Editing a minibinder against holo-[acyl-carrier-protein] synthase

The surface covered by this binder was mostly an exposed face of beta strands on holo-[acyl-carrier-protein] synthase from Sutterellaceae. Hydrophobic side chains and small polar ones lay along the strands, with charged residues toward their ends and on neighbouring helices. The binder was a 63-residue protein with three helices.

Target sequence: MIRGIGCDVVEVSRVADVLGKHGERFVERLLTENERPLYRKRKALGDSHALAFVASRWAVKEAVSKALGTGIAEDVTFQSMEVMHNAKGAPLMLFKDPLKERLMQEGLFVHVSITDEKSVVAAFAVAEQRS

Starting binder: DFSSLEAVLERLDSEQLEEFMREADRRAKRFLKAIAKSGMKREDKERLALKMREKIAEEILRR

In silico complex, binder last:
Amino acid sequence: MIRGIGCDVVEVSRVADVLGKHGERFVERLLTENERPLYRKRKALGDSHALAFVASRWAVKEAVSKALGTGIAEDVTFQSMEVMHNAKGAPLMLFKDPLKERLMQEGLFVHVSITDEKSVVAAFAVAEQRS
Amino acid sequence: DFSSLEAVLERLDSEQLEEFMREADRRAKRFLKAIAKSGMKREDKERLALKMREKIAEEILRR
């Protein structure tokens, strides 16, 4: 059963604007402890890589929050969602408590897709109820 | 409004849903390149992204 879907498009210029206004505090709010080393690697490659990384994490977390039905609200927070990669390089969504526990209790599995181009990132999410 | 895409996705089995996600990813780069140049509002870009995915899901159902 499809419980919900979400799509979000984040322009890299929007990320540049937010970082210009709020600095690294936005990055700290958006990214988990485990995601921050990945961001630092991208920043070492150059500002455009850092902006694209932030855009990708922002877009996918927004898309997932929409698929879950709330947007970023309640137990669906930037810190309760973490995007890592599996051995094949595909994105892997991880969830933290209390959201993790709720998704397991509801039998929800979340599929994600992240695609980037120089100036824009698009993310798509499907929340599937398996049980 | 996600209702038409959700309805089509509901008709896919788990293997077809995984194929849908892969095919949508494969096509997404070219799609995103096109809409990045368009000057559209973000909301309209999102709507077109959903329509592209609806078309992909319908193609998979016909296989």

At the start, binder helix 1 lay against the target's N-terminal strand, helix 2 followed target H111 to E117, and helix 3 rested on target C7 to E11. All three reached target F124. Every structure and outcome here, however believable, was computed and not measured.

Each mutant was made from the best design so far, called the reference, and compared with it. Edits always refer to the binder, and target residues are labelled as such.

1. R53H changed a helix 3 arginine that lay against target F124. Predicted affinity was higher, and the mutant became the reference. The histidine kept that contact, while binder L50 lost target F124 and binder L32 lost target V121. A compact ring may suit the phenylalanine better than a long, charged side chain, although the contacts alone did not explain the gain.

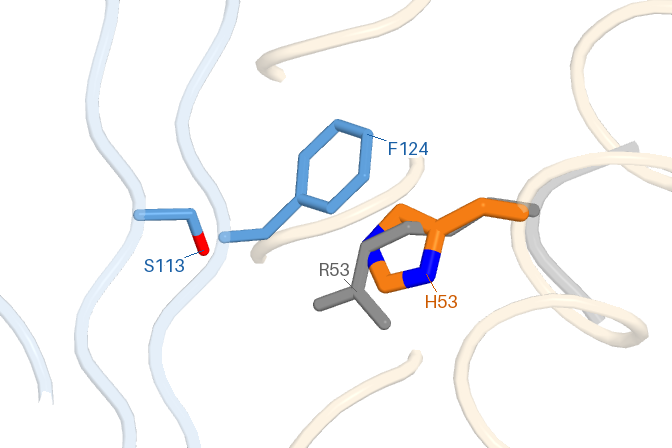
R53H beside target S113 and F124, with the old side chain in gray, the new one in orange and target residues in blue. Dashes in these pictures mark polar contacts in a single prediction; the text goes by what most predictions agree on, which may be fewer bonds.

2. E6I replaced a helix 1 glutamate that touched target I5. Predicted affinity was essentially unchanged, and the edit was dropped. The isoleucine reached both target I2 and I5, and binder E46 picked up target C7, but the added contact was apparently not enough to matter.

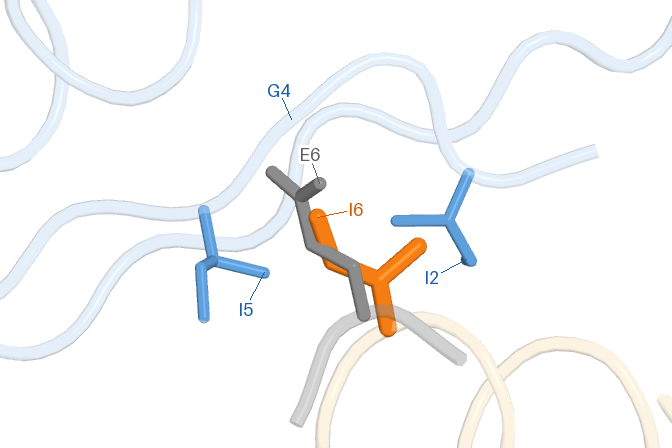
E6I with target I2, G4 and I5.

3. E10A shortened a helix 1 glutamate that touched target M1 and I2 and hydrogen-bonded to the backbone of the latter. The edit was computed to be neutral, so the reference stayed. Alanine only grazed target I2, and binder L9 also lost that residue. The hydrogen bond may have been worth little, or alanine's preference for helices may have offset its loss.

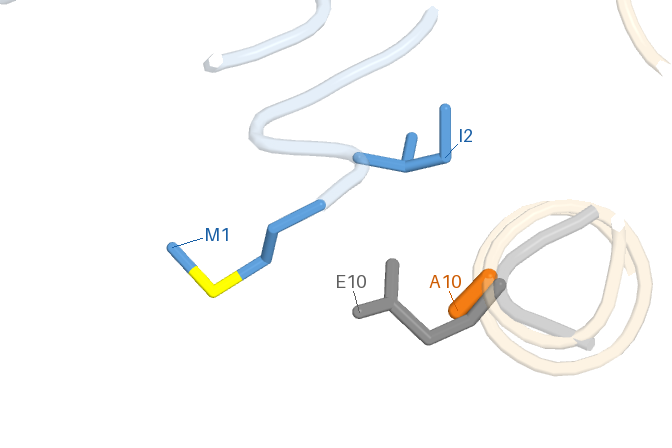
E10A with target M1 and I2.

4. L17Q put an amide in place of a helix 2 leucine that sat against target I2, H111 and E128. The modelled interface deteriorated severely, and the mutant was discarded. It could not be placed reliably on the target, so there were no new contacts to read. The leucine probably supplied nonpolar packing that glutamine could not replace.

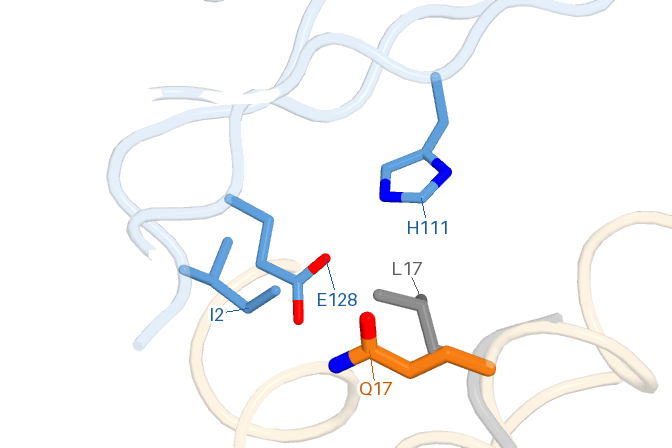
L17Q laid onto the reference pose, near target I2, H111 and E128.

5. E10L/L32F/K33H altered two helices. Binder E10 had touched target M1 and I2, L32 had nestled among target T115, D116, E117, V120 and A122, and K33 had leaned on target E117. The combination was computed to be strongly unfavorable and was dropped. No dependable binding arrangement emerged. Phenylalanine may have been too bulky for the leucine's site, but the three edits could not be separated.

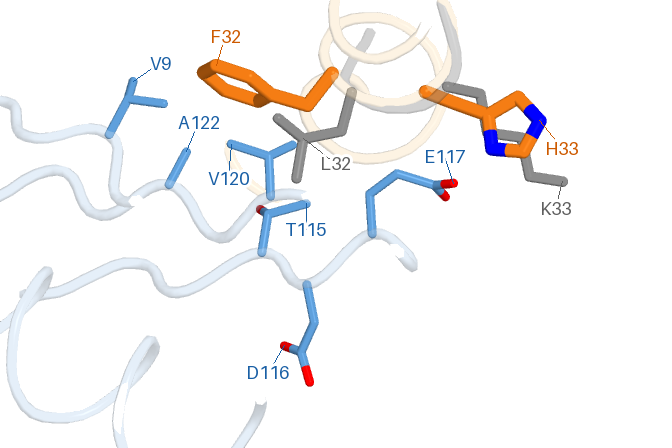
L32F and K33H with target V9, T115, D116, E117, V120 and A122.

6. L5I/E10D made two conservative changes in helix 1, where L5 touched target I5 and F124 and E10 bonded to the backbone of target I2. Predicted affinity held level, and neither edit was kept. Aspartate preserved the glutamate's contacts. The new isoleucine and binder M21 both lost target F124 while binder L50 gained it, which suggested a roughly even trade.

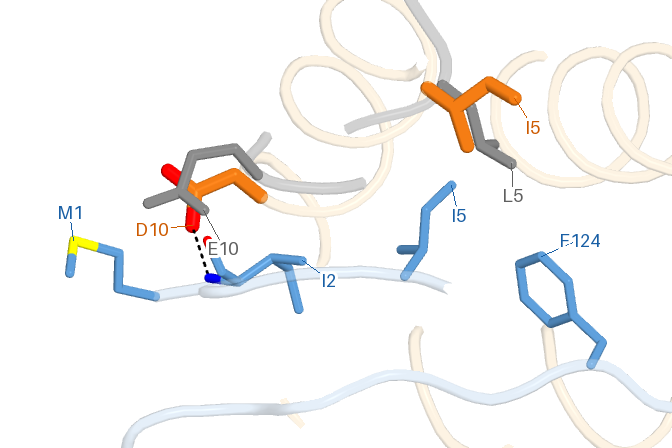
L5I and E10D with target M1, I2, I5 and F124.

7. K29L/E46S replaced two residues that hydrogen-bonded to the target backbone: K29 in helix 2 at target D116, and E46 in helix 3 at target V9. E46 also lay against target D8, a like charge. Predicted affinity was lower, and the reference stood. Leucine touched target T115 and serine only brushed target V9. Losing the hydrogen bonds and the glutamate's packing probably outweighed any relief from repulsion, though either edit could have been responsible.

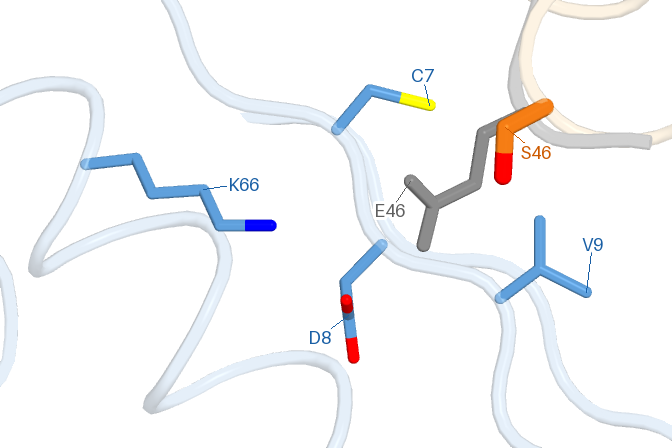
E46S with target C7, D8, V9 and K66.

8. F2A/E6V changed two helix 1 residues, F2 having covered target I5 and G6, and E6 having touched target I5. The modelled interface improved, and both edits were carried forward. Alanine still reached target I5, while valine met target I2 and I5, a sensible match for two isoleucines. Since E6I had made similar contacts without a gain, removing the phenylalanine may have mattered too.

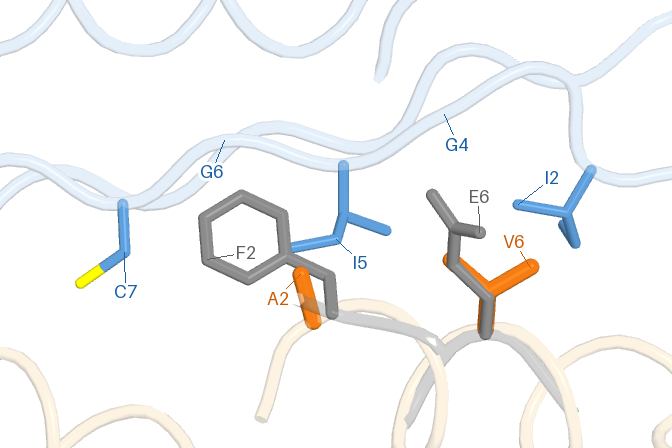
F2A and E6V with target I2, G4, I5, G6 and C7.

9. L32H/K33N returned to the end of helix 2, where L32 contacted target T115 to E117 and V120 to A122, and K33 touched target E117. Predicted affinity was far lower, and the pair was rejected. Histidine retained only target E117, which asparagine hardly reached. Farther away, binder L9 lost target I2 and binder L17 lost target H111 and E128, although binder R42 gained a salt bridge to target D8. Removing the leucine plausibly loosened an anchor and let the binder shift.

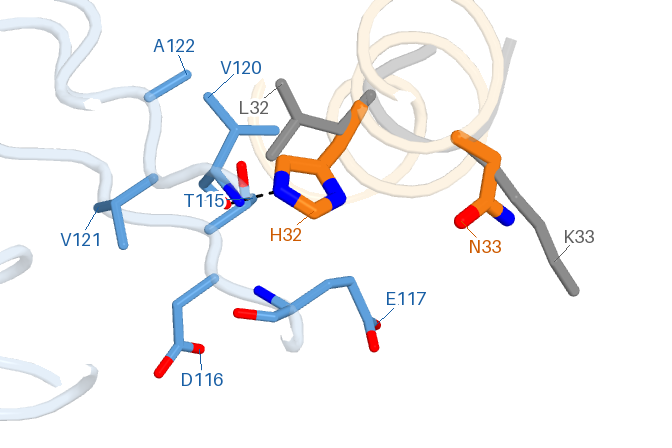
L32H and K33N with target T115, D116, E117, V120, V121 and A122.

10. A2V/S14H/F20P changed A2, which touched target I5, and two helix 2 residues: S14, which skimmed target E128, and F20, which rested on target F124. The set was computed to be highly unfavorable and was not kept. No trustworthy pose was found. Proline was the likeliest cause, because it disrupts helices and here also removed an aromatic contact, but it was not tested alone.

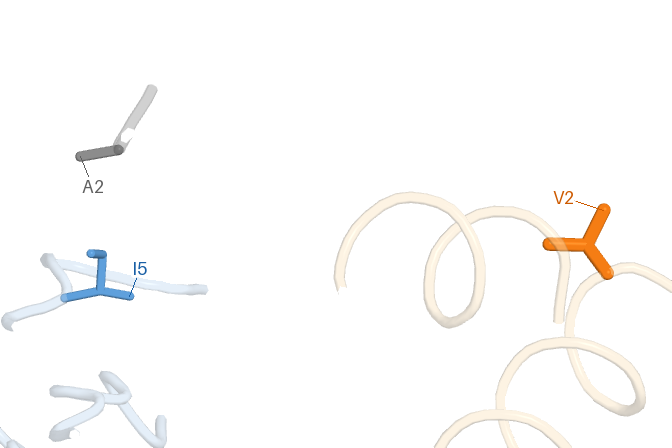
A2V laid onto the reference pose, beside target I5.

11. D25H/R42E replaced a helix 2 aspartate that hydrogen-bonded to target S113 and a helix 3 arginine that touched target V9, close to the positive charge of target R14. The pair was computed to be favorable and gave the new reference. Histidine bonded to both target S113 and T115. Glutamate lay along target V9 to E11, bonded to the backbone of target E11 and formed a salt bridge with target R14. Binder V6 also gained target G4, and binder K29 gained target T115. Turning repulsion into attraction probably helped, though the histidine may have shared the credit.

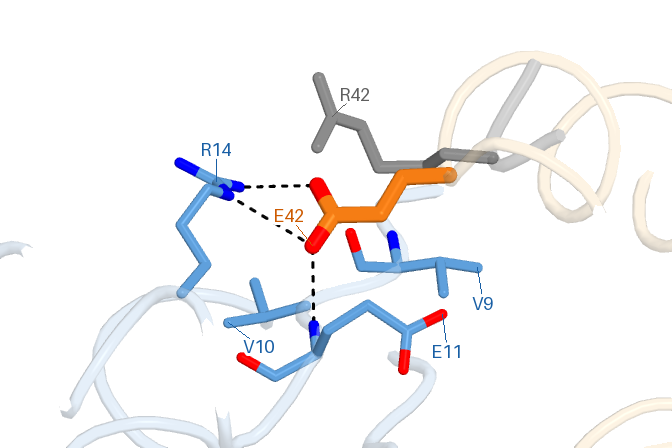
R42E with target V9, V10, E11 and R14.

12. V6I enlarged the helix 1 valine that sat on target I2, G4 and I5. The modelled interface neither improved nor deteriorated, so valine stayed. Isoleucine touched the same residues, and its extra carbon seemed to find nothing new to cover.

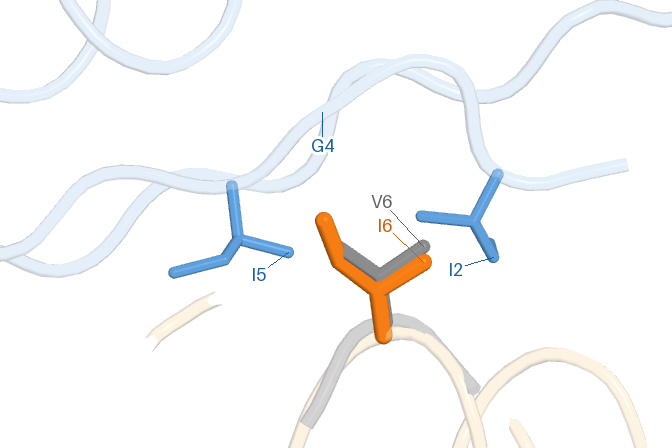
V6I with target I2, G4 and I5.

13. E10N/A24G/A49L made one edit in each helix. E10 had touched target M1 and bonded to the backbone of target I2, A24 had no lasting target contact, and A49 only just reached target C7. The mutant had higher predicted affinity and became the reference. Asparagine kept the backbone bond but let go of target M1, glycine stayed clear of the target, and leucine settled onto target C7 as binder L50 left it. Binder L17 gained target I2. Fuller coverage of the cysteine was a plausible reason, although no edit was isolated.

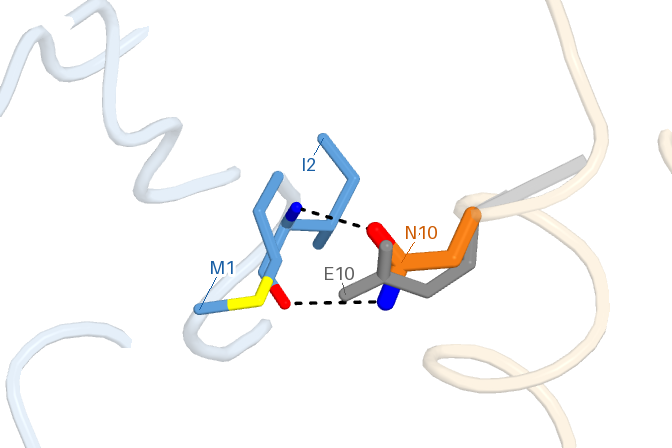
E10N with target M1 and I2.

14. H25Y/L32K altered the histidine bonded to target S113 and T115 and the leucine seated among target T115 to E117, V120 and A122. The modelled interface deteriorated, and both edits were dropped. Tyrosine lay on target S113 and I114 without the histidine's hydrogen bonds. Lysine stayed in the leucine's site, bonding to target T115 and the backbone of target V120. Binder A28 and K29 lost target T115, and binder E42 lost target V9. The new bonds may not have repaid those losses or the cost of partly burying a charge.

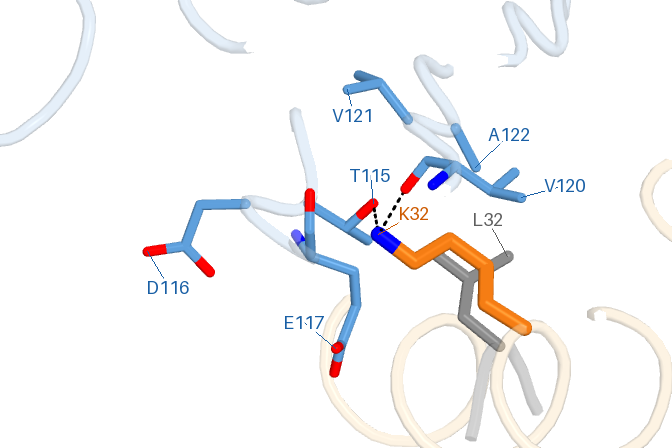
L32K with target T115, D116, E117, V120, V121 and A122.

15. V6I was tried on the updated reference, where the valine still touched target I2, G4 and I5. Predicted affinity hardly moved, and valine was retained. Contacts at that position were unchanged, while binder H25 gained packing against target T115 and binder L17 lost target I2. The site seemed to accept either branched side chain.

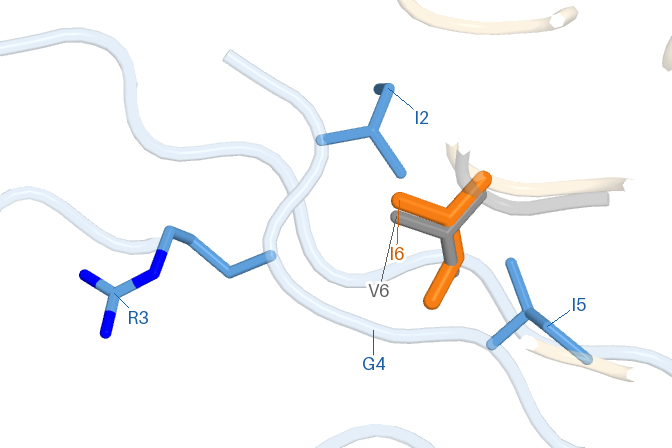
V6I with target I2, R3, G4 and I5.

16. K45M/E59A removed two charges from helix 3. K45 had touched target V9 and formed a salt bridge with target E11, whereas E59 had no stable partner on the target. The pair was computed to be neutral and was left out. Methionine kept target V9, alanine made no lasting contact, and binder L50 regained target C7. The salt bridge appeared dispensable, as solvent-exposed ones often are.

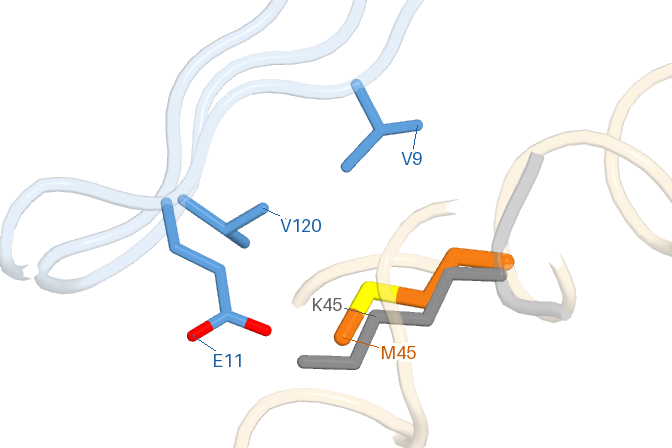
K45M with target V9, E11 and V120.

17. R27E/I56V changed residues in helices 2 and 3 that had no persistent contact with the target. There was no appreciable change in predicted affinity, and the reference stayed. Neither new side chain engaged the target, which probably explained the result, although binder H25 gained packing against target T115.

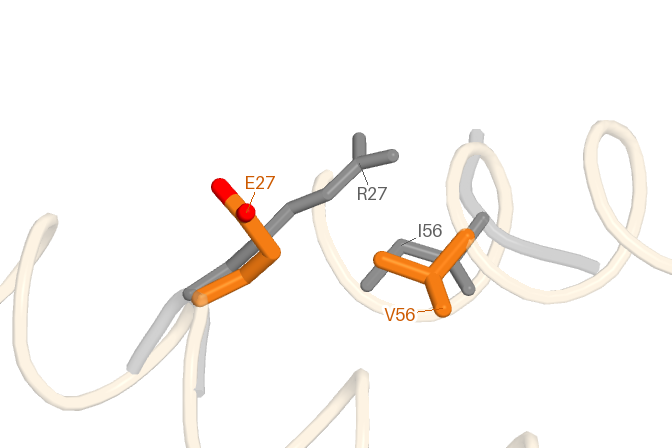
R27E and I56V, with no target residue close enough to be drawn.

18. V6I/A28G/L50I changed V6, which lay on target I2, G4 and I5, A28, which touched target T115, and L50, which grazed target I5 and C7. The modelled interface was about as good as before, so none was kept. Position 6 held its contacts, glycine nearly lost target T115, and binder I50 met target C7. Binder L17 traded target I2 for H111, and binder E46 bonded to the backbone of target V9. Small gains and losses may have cancelled.

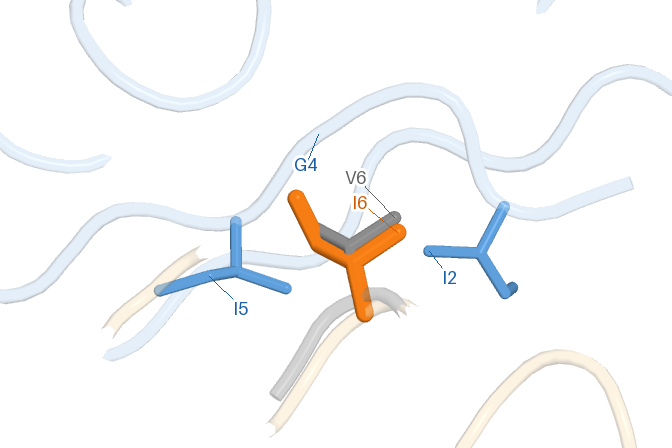
V6I beside target I2, G4 and I5.

19. R26E reversed the charge of a helix 2 residue with no regular target contact. The edit was computed to make little difference and was not adopted. Glutamate also stayed off the target, so the charge there probably mattered little.

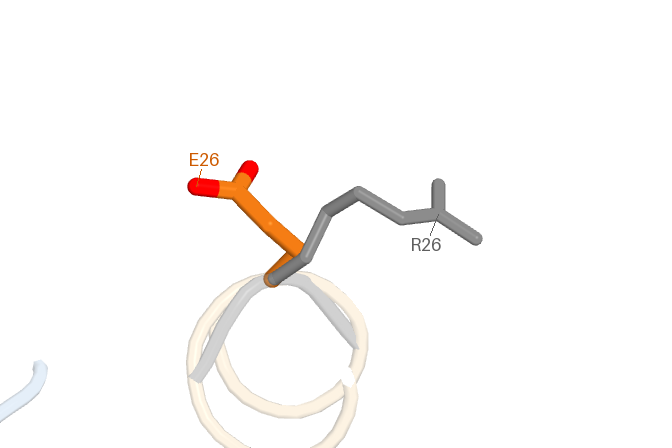
R26E, with no target residue near enough to be drawn.

The best design overall was mutant 13, which carried F2A/E6V/E10N/A24G/D25H/R42E/A49L/R53H. Its predicted affinity was far higher than that of the starting binder, and its interface was modelled with confidence.

Final binder: DASSLVAVLNRLDSEQLEEFMREGHRRAKRFLKAIAKSGMKEEDKERLLLKMHEKIAEEILRR

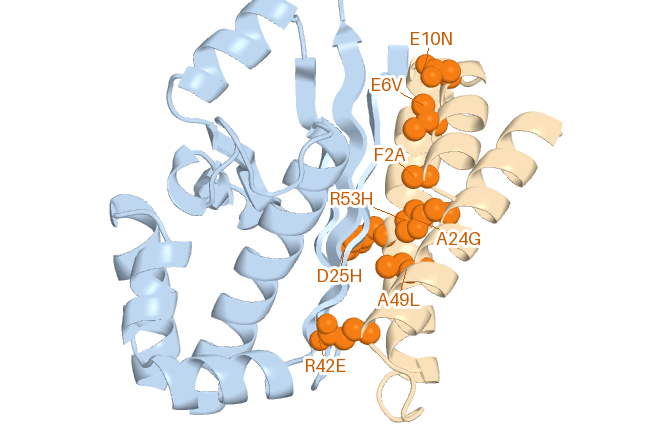
The whole final complex, with the target in pale blue, the binder in pale orange and the side chains that differ from the start as orange spheres.

For this target, the predictions favored nonpolar coverage of the strands. In helix 1, that meant A2, L5, V6 and L9 over target I2, G4 and I5, with isoleucine equally acceptable at position 6. In helix 2, it meant leucine at 17 near target I2, F20 and M21 against target F124, and leucine at 32 among target T115, V120 and A122. In helix 3, histidine was preferred to arginine at 53 beside target F124, the only gain traced to a single edit, and leucine at 49 covered target C7.

Around that packing, the favored designs had well-matched polar groups: histidine at 25 bonding to target S113 and T115, glutamate at 42 facing target R14, and glutamate at 46 near target V9 and K66. Binder position 10 accepted alanine, aspartate or asparagine, and changing the charges at 26, 27, 45 and 59 made little predicted difference.

The predictions argued most directly against glutamine at 17. On the evidence of combined edits, they also disfavored aromatic or charged replacements for L32, proline within helix 2, and giving up the hydrogen-bonding side chains at 25, 29 and 46.